The target is a PAS domain S-box-containing protein from Desulfurella.

Target sequence: MSQNCQILEAIFNGVGDGILFCDVGGIIKIWSRGCEKIFGYSSSEAIGQSLDIIIPEKYRKRHWDGFFSAVKSKSSKYSDDLLSVPAIGKNNKSLSIDFSIAIVEQDSKLLGFGAIIRDATKSFLEKKQLKNEIEELKNKLKQFKEDV

Starting minibinder: DDEEDPDETLDEQLDDLNFAMGMAMFSGSDRLEARARRMARRVMRRNGLTVAQLKDRTGRPDSILFGDLKDQ

Predicted starting complex, target first:
Amino acid sequence: MSQNCQILEAIFNGVGDGILFCDVGGIIKIWSRGCEKIFGYSSSEAIGQSLDIIIPEKYRKRHWDGFFSAVKSKSSKYSDDLLSVPAIGKNNKSLSIDFSIAIVEQDSKLLGFGAIIRDATKSFLEKKQLKNEIEELKNKLKQFKEDV
Amino acid sequence: DDEEDPDETLDEQLDDLNFAMGMAMFSGSDRLEARARRMARRVMRRNGLTVAQLKDRTGRPDSILFGDLKDQ
């Protein structure tokens, strides 16, 4: 194994963000230590499974519609954009994730998709709580002014 | 696509929208982009939101998918 391969492997296992790869059928083939922490599945539990294990049941149909569209198009108009979606982990733990996608090709053949995933659950909930508090304060100020 | 649930909260509608936007952006599909924009307009109408409020509530204010939306 080359020194560069050893360095990449150390980065892969050392970062807190998740790194996964799935094939064109949506079967998980690579599942980093970050994915284990975020989603609660070990690599041995996740590898060989469908992406369904991280997708809320109500969204699975829409997910596969989008996934197969991506396989057919081989195009990513928005590859540099972060995508933000609800997700689930082990035992139906509710999550919010930010992610970016890499199209993985070899010899002009699509092998699948890689993803870098950040757990945004805490940040999302804190932002939501702050917005609710701001709205309540605005309503109290409006009510106070109207009482004058 | 999805049937509208009349008891659906704004937060649930935003989750649905964020997922639809994510799949549209991931796929690059014009069809899925159009669907996501229709969902966004529906959320705005149901909840009395401006485009600015919708951008703020989704957490994705700079998404190009909002570019064709207009306040009602």

Every structure and outcome described here was computed, and none was measured.

## Design 1: S29→D, D62→N

Two binder loop substitutions, S29→D and D62→N, ranked far higher than the start and became the current lead. S29 had only grazed target S69, whereas D29 hydrogen-bonded to it. D62 had no steady partner, but the N62 amide, which can donate hydrogen bonds, bonded to the backbone of target S84. Binder R60 also gained hydrogen bonds to target S84 and S96. Together, these probably outweighed salt bridges lost elsewhere.

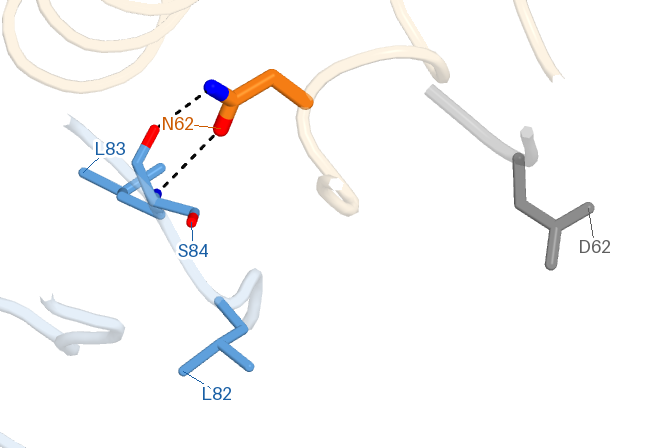
D62→N near target L82, L83 and S84, with the old binder overlaid on the new pose (old side chain gray, new orange, target blue). These views use one predicted model apiece and draw its polar contacts as dashes; some don't hold up in repeat predictions, and the text doesn't count them.

## Design 2: F19→Y, A24→F

With F19→Y and A24→F in helix 1, the design ranked lower than the current lead. Y19 kept most of the phenylalanine's neighbors but lost target I55, perhaps because a hydroxyl suited that nonpolar spot poorly. F24 pressed against target Y78, which alanine had hardly reached, while binder S27 lost contact with target S69 and S73.

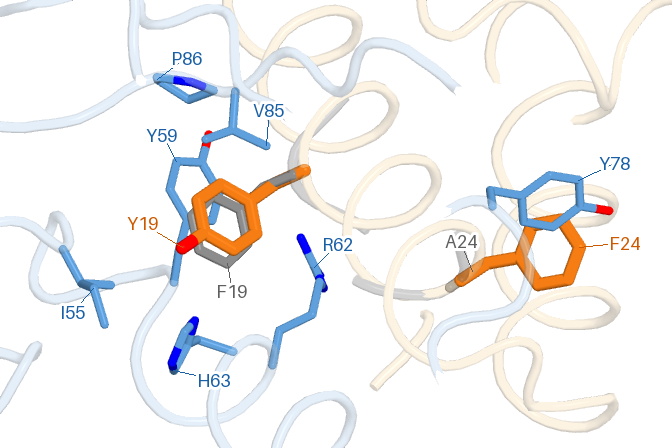
F19→Y and A24→F with target I55, Y59, H63 and Y78.

## Design 3: D2→S, D16→N

D2→S in the N-terminal loop and D16→N in helix 1 ranked lower. Position 2 had no lasting target contact in either form. Neutral N16 hydrogen-bonded to target R62 but gave up the aspartate's salt bridge to K58, suggesting that negative charge was useful beside these basic target residues.

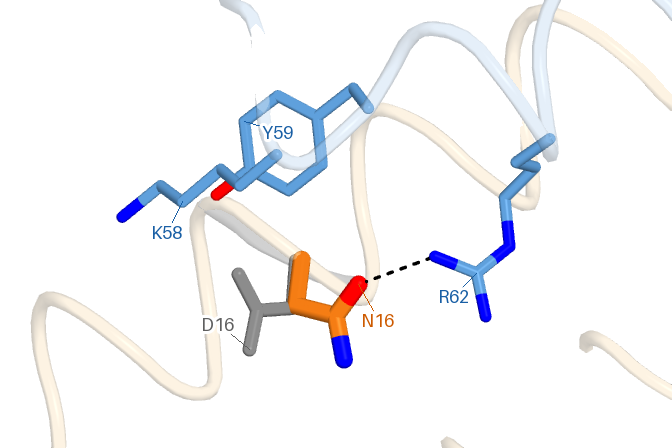
D16→N beside target K58, Y59 and R62.

## Design 4: L32→F, R60→W

Combining L32→F in helix 2 with the loop substitution R60→W lowered the ranking. The larger F32 settled against target D65 and G66, where leucine had only brushed G66. W60 lay against target L83 and S84, without the arginine's hydrogen bonds to S84 and S96 or its reach to F124. Aromatic bulk apparently could not replace that network.

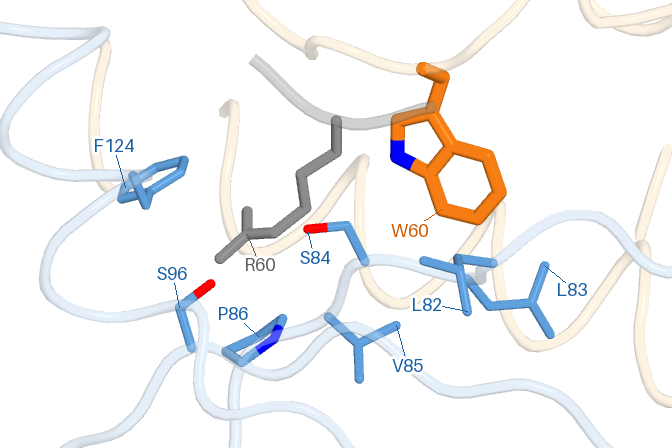
R60→W with target L83, S84, S96 and F124.

## Design 5: F26→M, E33→S

F26→M in helix 1 and E33→S in helix 2 ranked below the current lead. F26 had nestled among target F67, A70, I101 and F113, while methionine met only G66 and F67. Short, neutral S33 lost the glutamate's salt bridge to target K77 and hydrogen bond to Y78. Either loss could explain the drop.

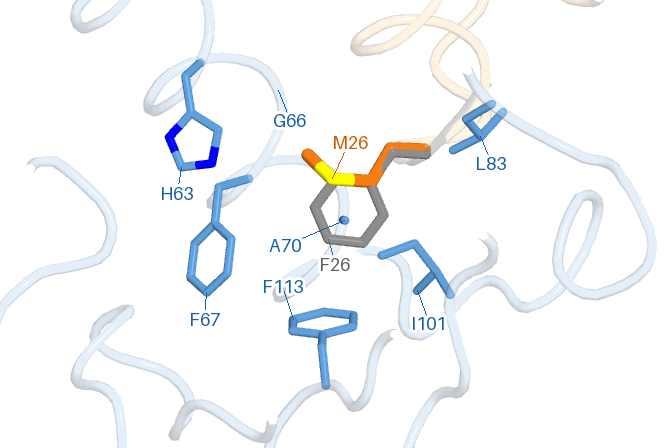
F26→M among target F67, A70, I101 and F113.

## Design 6: G28→V, E33→I

The design carrying G28→V in a loop and E33→I in helix 2 ranked far lower. Nonpolar I33 forfeited the bonds to target K77 and Y78. V28 leaned on K77 more than glycine had, but binder S27 lost its hold on target S69, A70 and S73. A branched residue may have strained the turn between the helices.

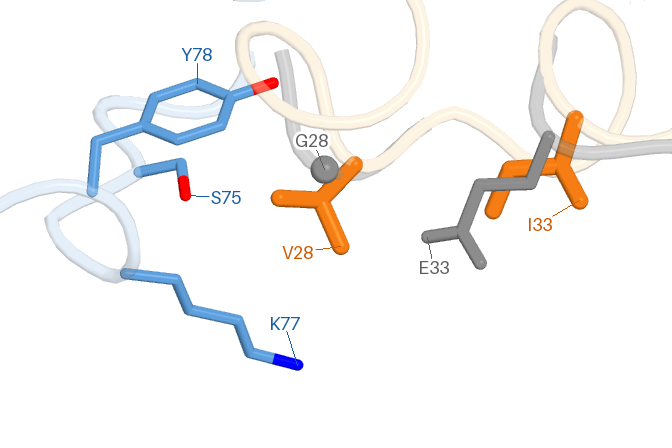
G28→V and E33→I near target S75, K77 and Y78.

## Design 7: F19→W, G22→S

F19→W and G22→S, both in helix 1, ranked higher and were carried into the current lead. Like phenylalanine, W19 contacted target I55, Y59, H63, V85 and P86, and its indole added a hydrogen bond to the P86 backbone. S22 bonded to the backbone of target S84, where glycine had merely skimmed the strand. Either new bond may have helped, although binder D16 also switched its salt bridge from target K58 to R62.

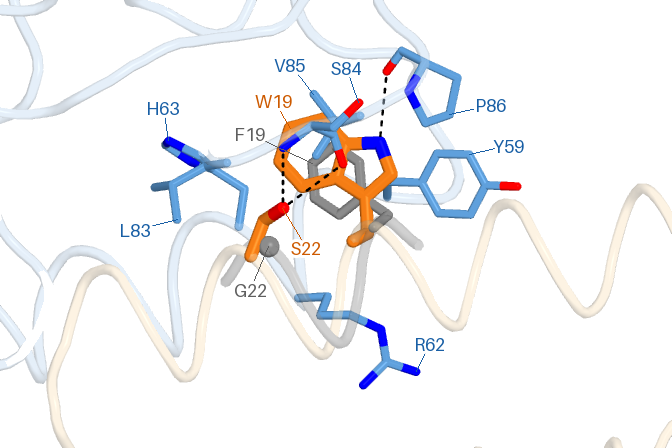
F19→W and G22→S with target Y59, H63, S84 and P86.

## Design 8: F26→Q, R60→N

Pairing F26→Q in helix 1 with R60→N in the loop gave a lower rank than the new lead. Polar Q26 retained only I101 from the target's hydrophobic cluster. N60, probably too short to stand in for arginine, lost the hydrogen bond to target S96 and only grazed L82, L83 and S84.

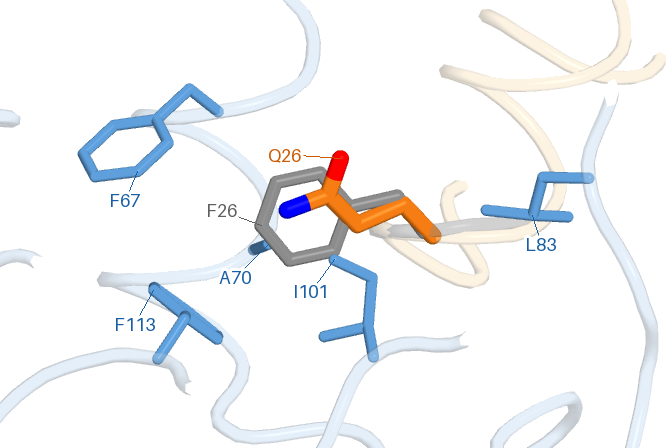
F26→Q with target F67, A70, I101 and F113.

## Design 9: M25→L, F26→I

The adjacent helix 1 substitutions M25→L and F26→I ranked lower. L25 kept target Y78 and L83 but lost D81. I26 kept target I101 and found S76, L83 and F99, while leaving F67, A70 and F113. Both replacements were hydrophobic, so shape and reach probably mattered too.

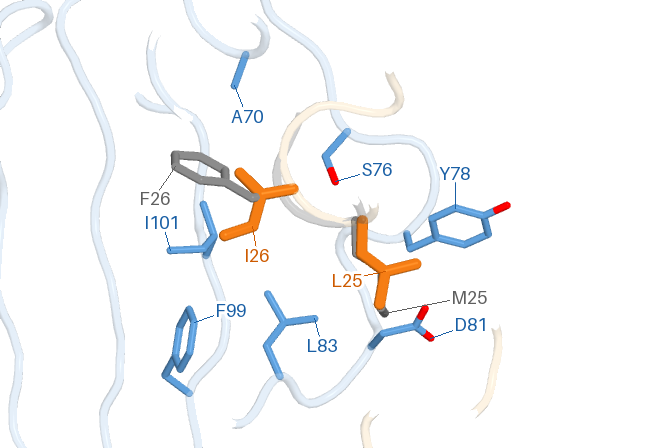
M25→L and F26→I near target Y78, L83, F99 and I101.

## Design 10: A20→E, M25→I

A20→E and M25→I in helix 1 placed the design lower. E20 added a salt bridge to the alanine's contact with target R62, and I25 kept the methionine's target partners, Y78, D81 and L83. Binder M39 lost touch with R62, but the contacts did not clearly explain the result.

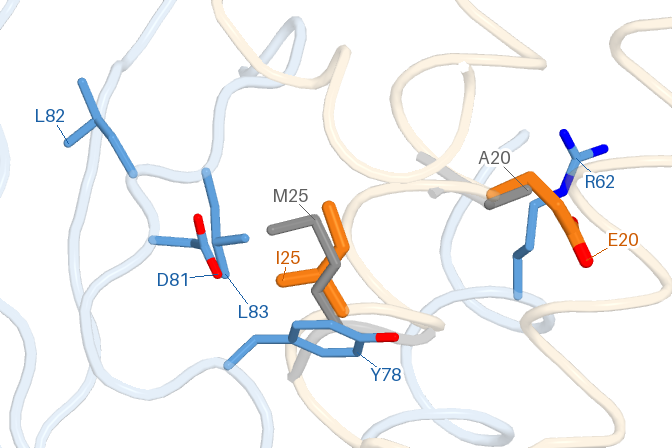
A20→E and M25→I with target R62, Y78, D81 and L83.

## Design 11: W19→A, F26→I

With W19→A and F26→I in helix 1, the binder ranked far lower. It could not be placed reliably on the target, so its new contacts were unknown. Removing the rings that had met target I55 and Y59 at one site, and F67 and F113 at another, plausibly left the helix without its main anchors.

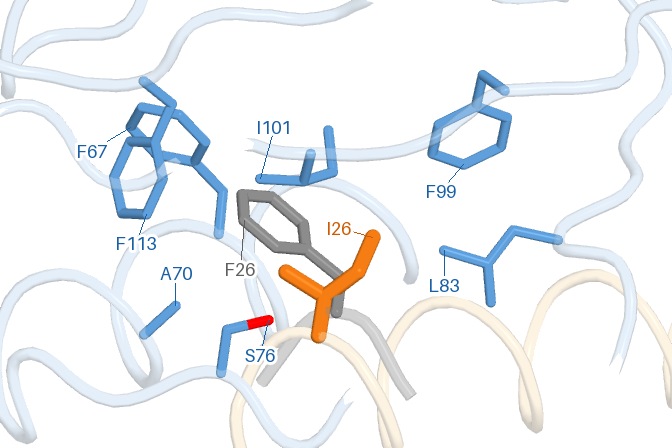
F26→I with target F67, A70, I101 and F113.

## Design 12: G59→H, R60→F

The loop substitutions G59→H and R60→F ranked far below the current lead. Where glycine had made only glancing contact, H59 hydrogen-bonded to target S84 and rested on F124. F60, however, lost the arginine's links to target V85, P86, S96 and F124, and binder P61 left target L82 and D98. Losing arginine's reach, glycine's flexibility or both may have unseated the loop.

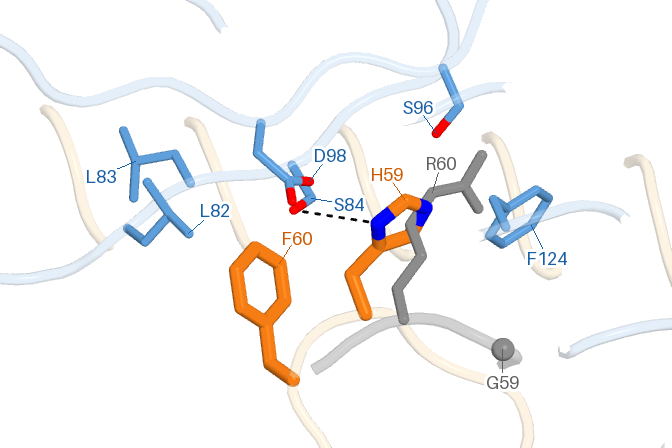
G59→H and R60→F near target S84, S96 and F124, with the old binder overlaid on the new pose.

## Design 13: D29→Q, R35→Y

D29→Q in a loop and R35→Y in helix 2 ranked lower. The longer Q29 hydrogen-bonded to target S73 instead of S69. Y35 removed a positive charge near target R62, which should have eased repulsion, yet binder D16, A20 and M39 lost interactions with R62. Those losses may have outweighed the relief.

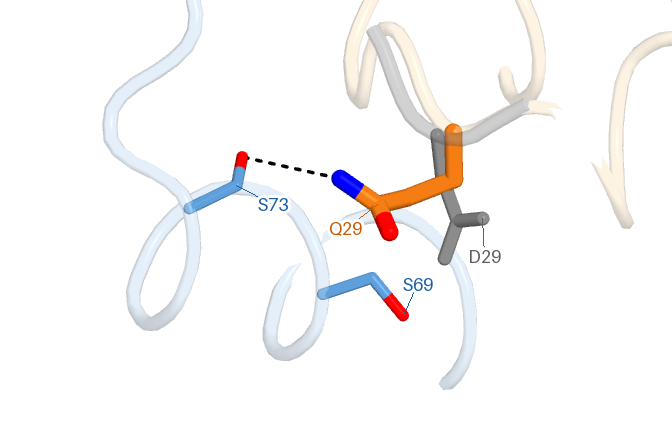
D29→Q beside target S69 and S73.

## Design 14: E8→Q, N18→A

E8→Q in the N-terminal loop and N18→A in helix 1 ranked higher, and this design became the current lead. Q8 brushed target K58, where glutamate had no steady contact, and A18, like asparagine, only skimmed the target strand around V85. Such faint contacts explained little. Alanine may have stabilized the helix, and binder D16 moved its salt bridge back from target R62 to K58.

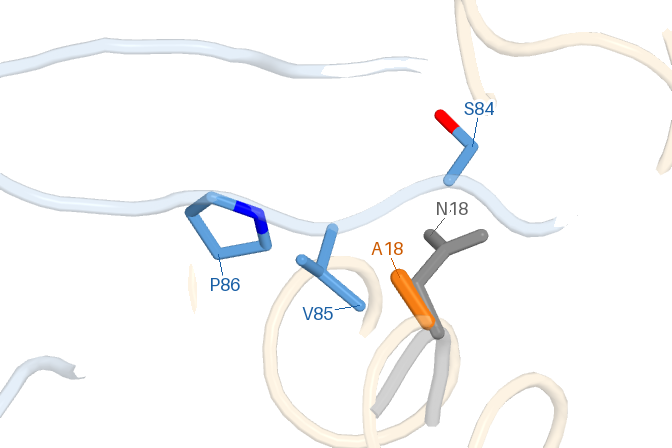
N18→A beside target S84, V85 and P86.

## Design 15: A18→L, W19→V

A18→L and W19→V in helix 1 ranked far lower than the current lead. L18 gained no close contact despite its size. V19 picked up target R62 but lost I55, H63 and the hydrogen bond to P86, while binder R60 lost contacts with target S84 and V85. Valine was probably too small to span the site.

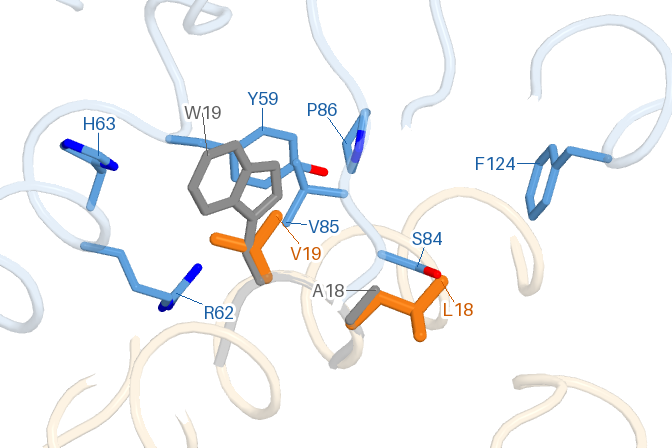
A18→L and W19→V with target Y59, H63, V85 and P86.

## Design 16: S22→A, R60→K

S22→A in helix 1 and R60→K in the loop led to a lower rank. Lacking a hydroxyl, A22 lost the bond to the backbone of target S84. K60 kept a positive charge but made no steady target contact, suggesting that arginine's flat, hydrogen-bonding guanidinium offered more than charge alone.

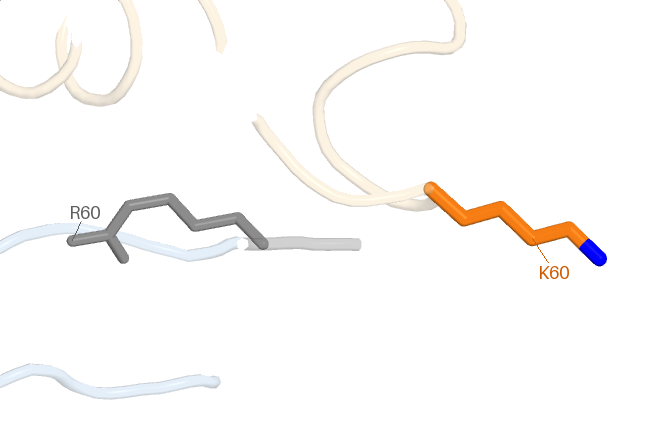
R60→K, with the old binder overlaid on the new pose.

## What the predictions favor

Design 14 was the best overall and ranked far higher than the start, with a confidently predicted interface. It carried E8→Q, N18→A, F19→W, G22→S, S29→D and D62→N.

Final sequence: DDEEDPDQTLDEQLDDLAWAMSMAMFSGDDRLEARARRMARRVMRRNGLTVAQLKDRTGRPNSILFGDLKDQ

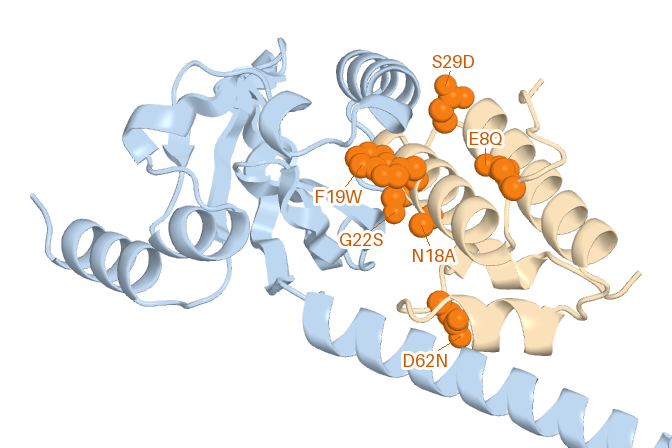
The final complex, with the target pale blue, the binder pale orange and side chains that differ from the start as orange spheres.

Because substitutions came in pairs, the preference at each position is an inference. The predictions favor aromatic anchors on binder helix 1: tryptophan at 19, reaching target I55 and H63 while bonding to the P86 backbone, and phenylalanine at 26, among target F67, A70, I101 and F113. Flexible methionine at binder position 25 appears to suit target Y78, D81 and L83.

Around this core, they favor hydrogen-bond donors facing the target strand from S84 to P86, notably binder S22 and R60, with asparagine retained at 62. Acidic binder residues at 16, 29 and 33 complement target K58, S69 and K77, respectively, and small residues appear preferable at binder positions 18, 28 and 59.

The predictions argue against shrinking the aromatic anchors, neutralizing those acids or replacing binder R60, even with lysine. Extra bulk or a new salt bridge should not be expected to improve binding when existing contacts are lost along the way.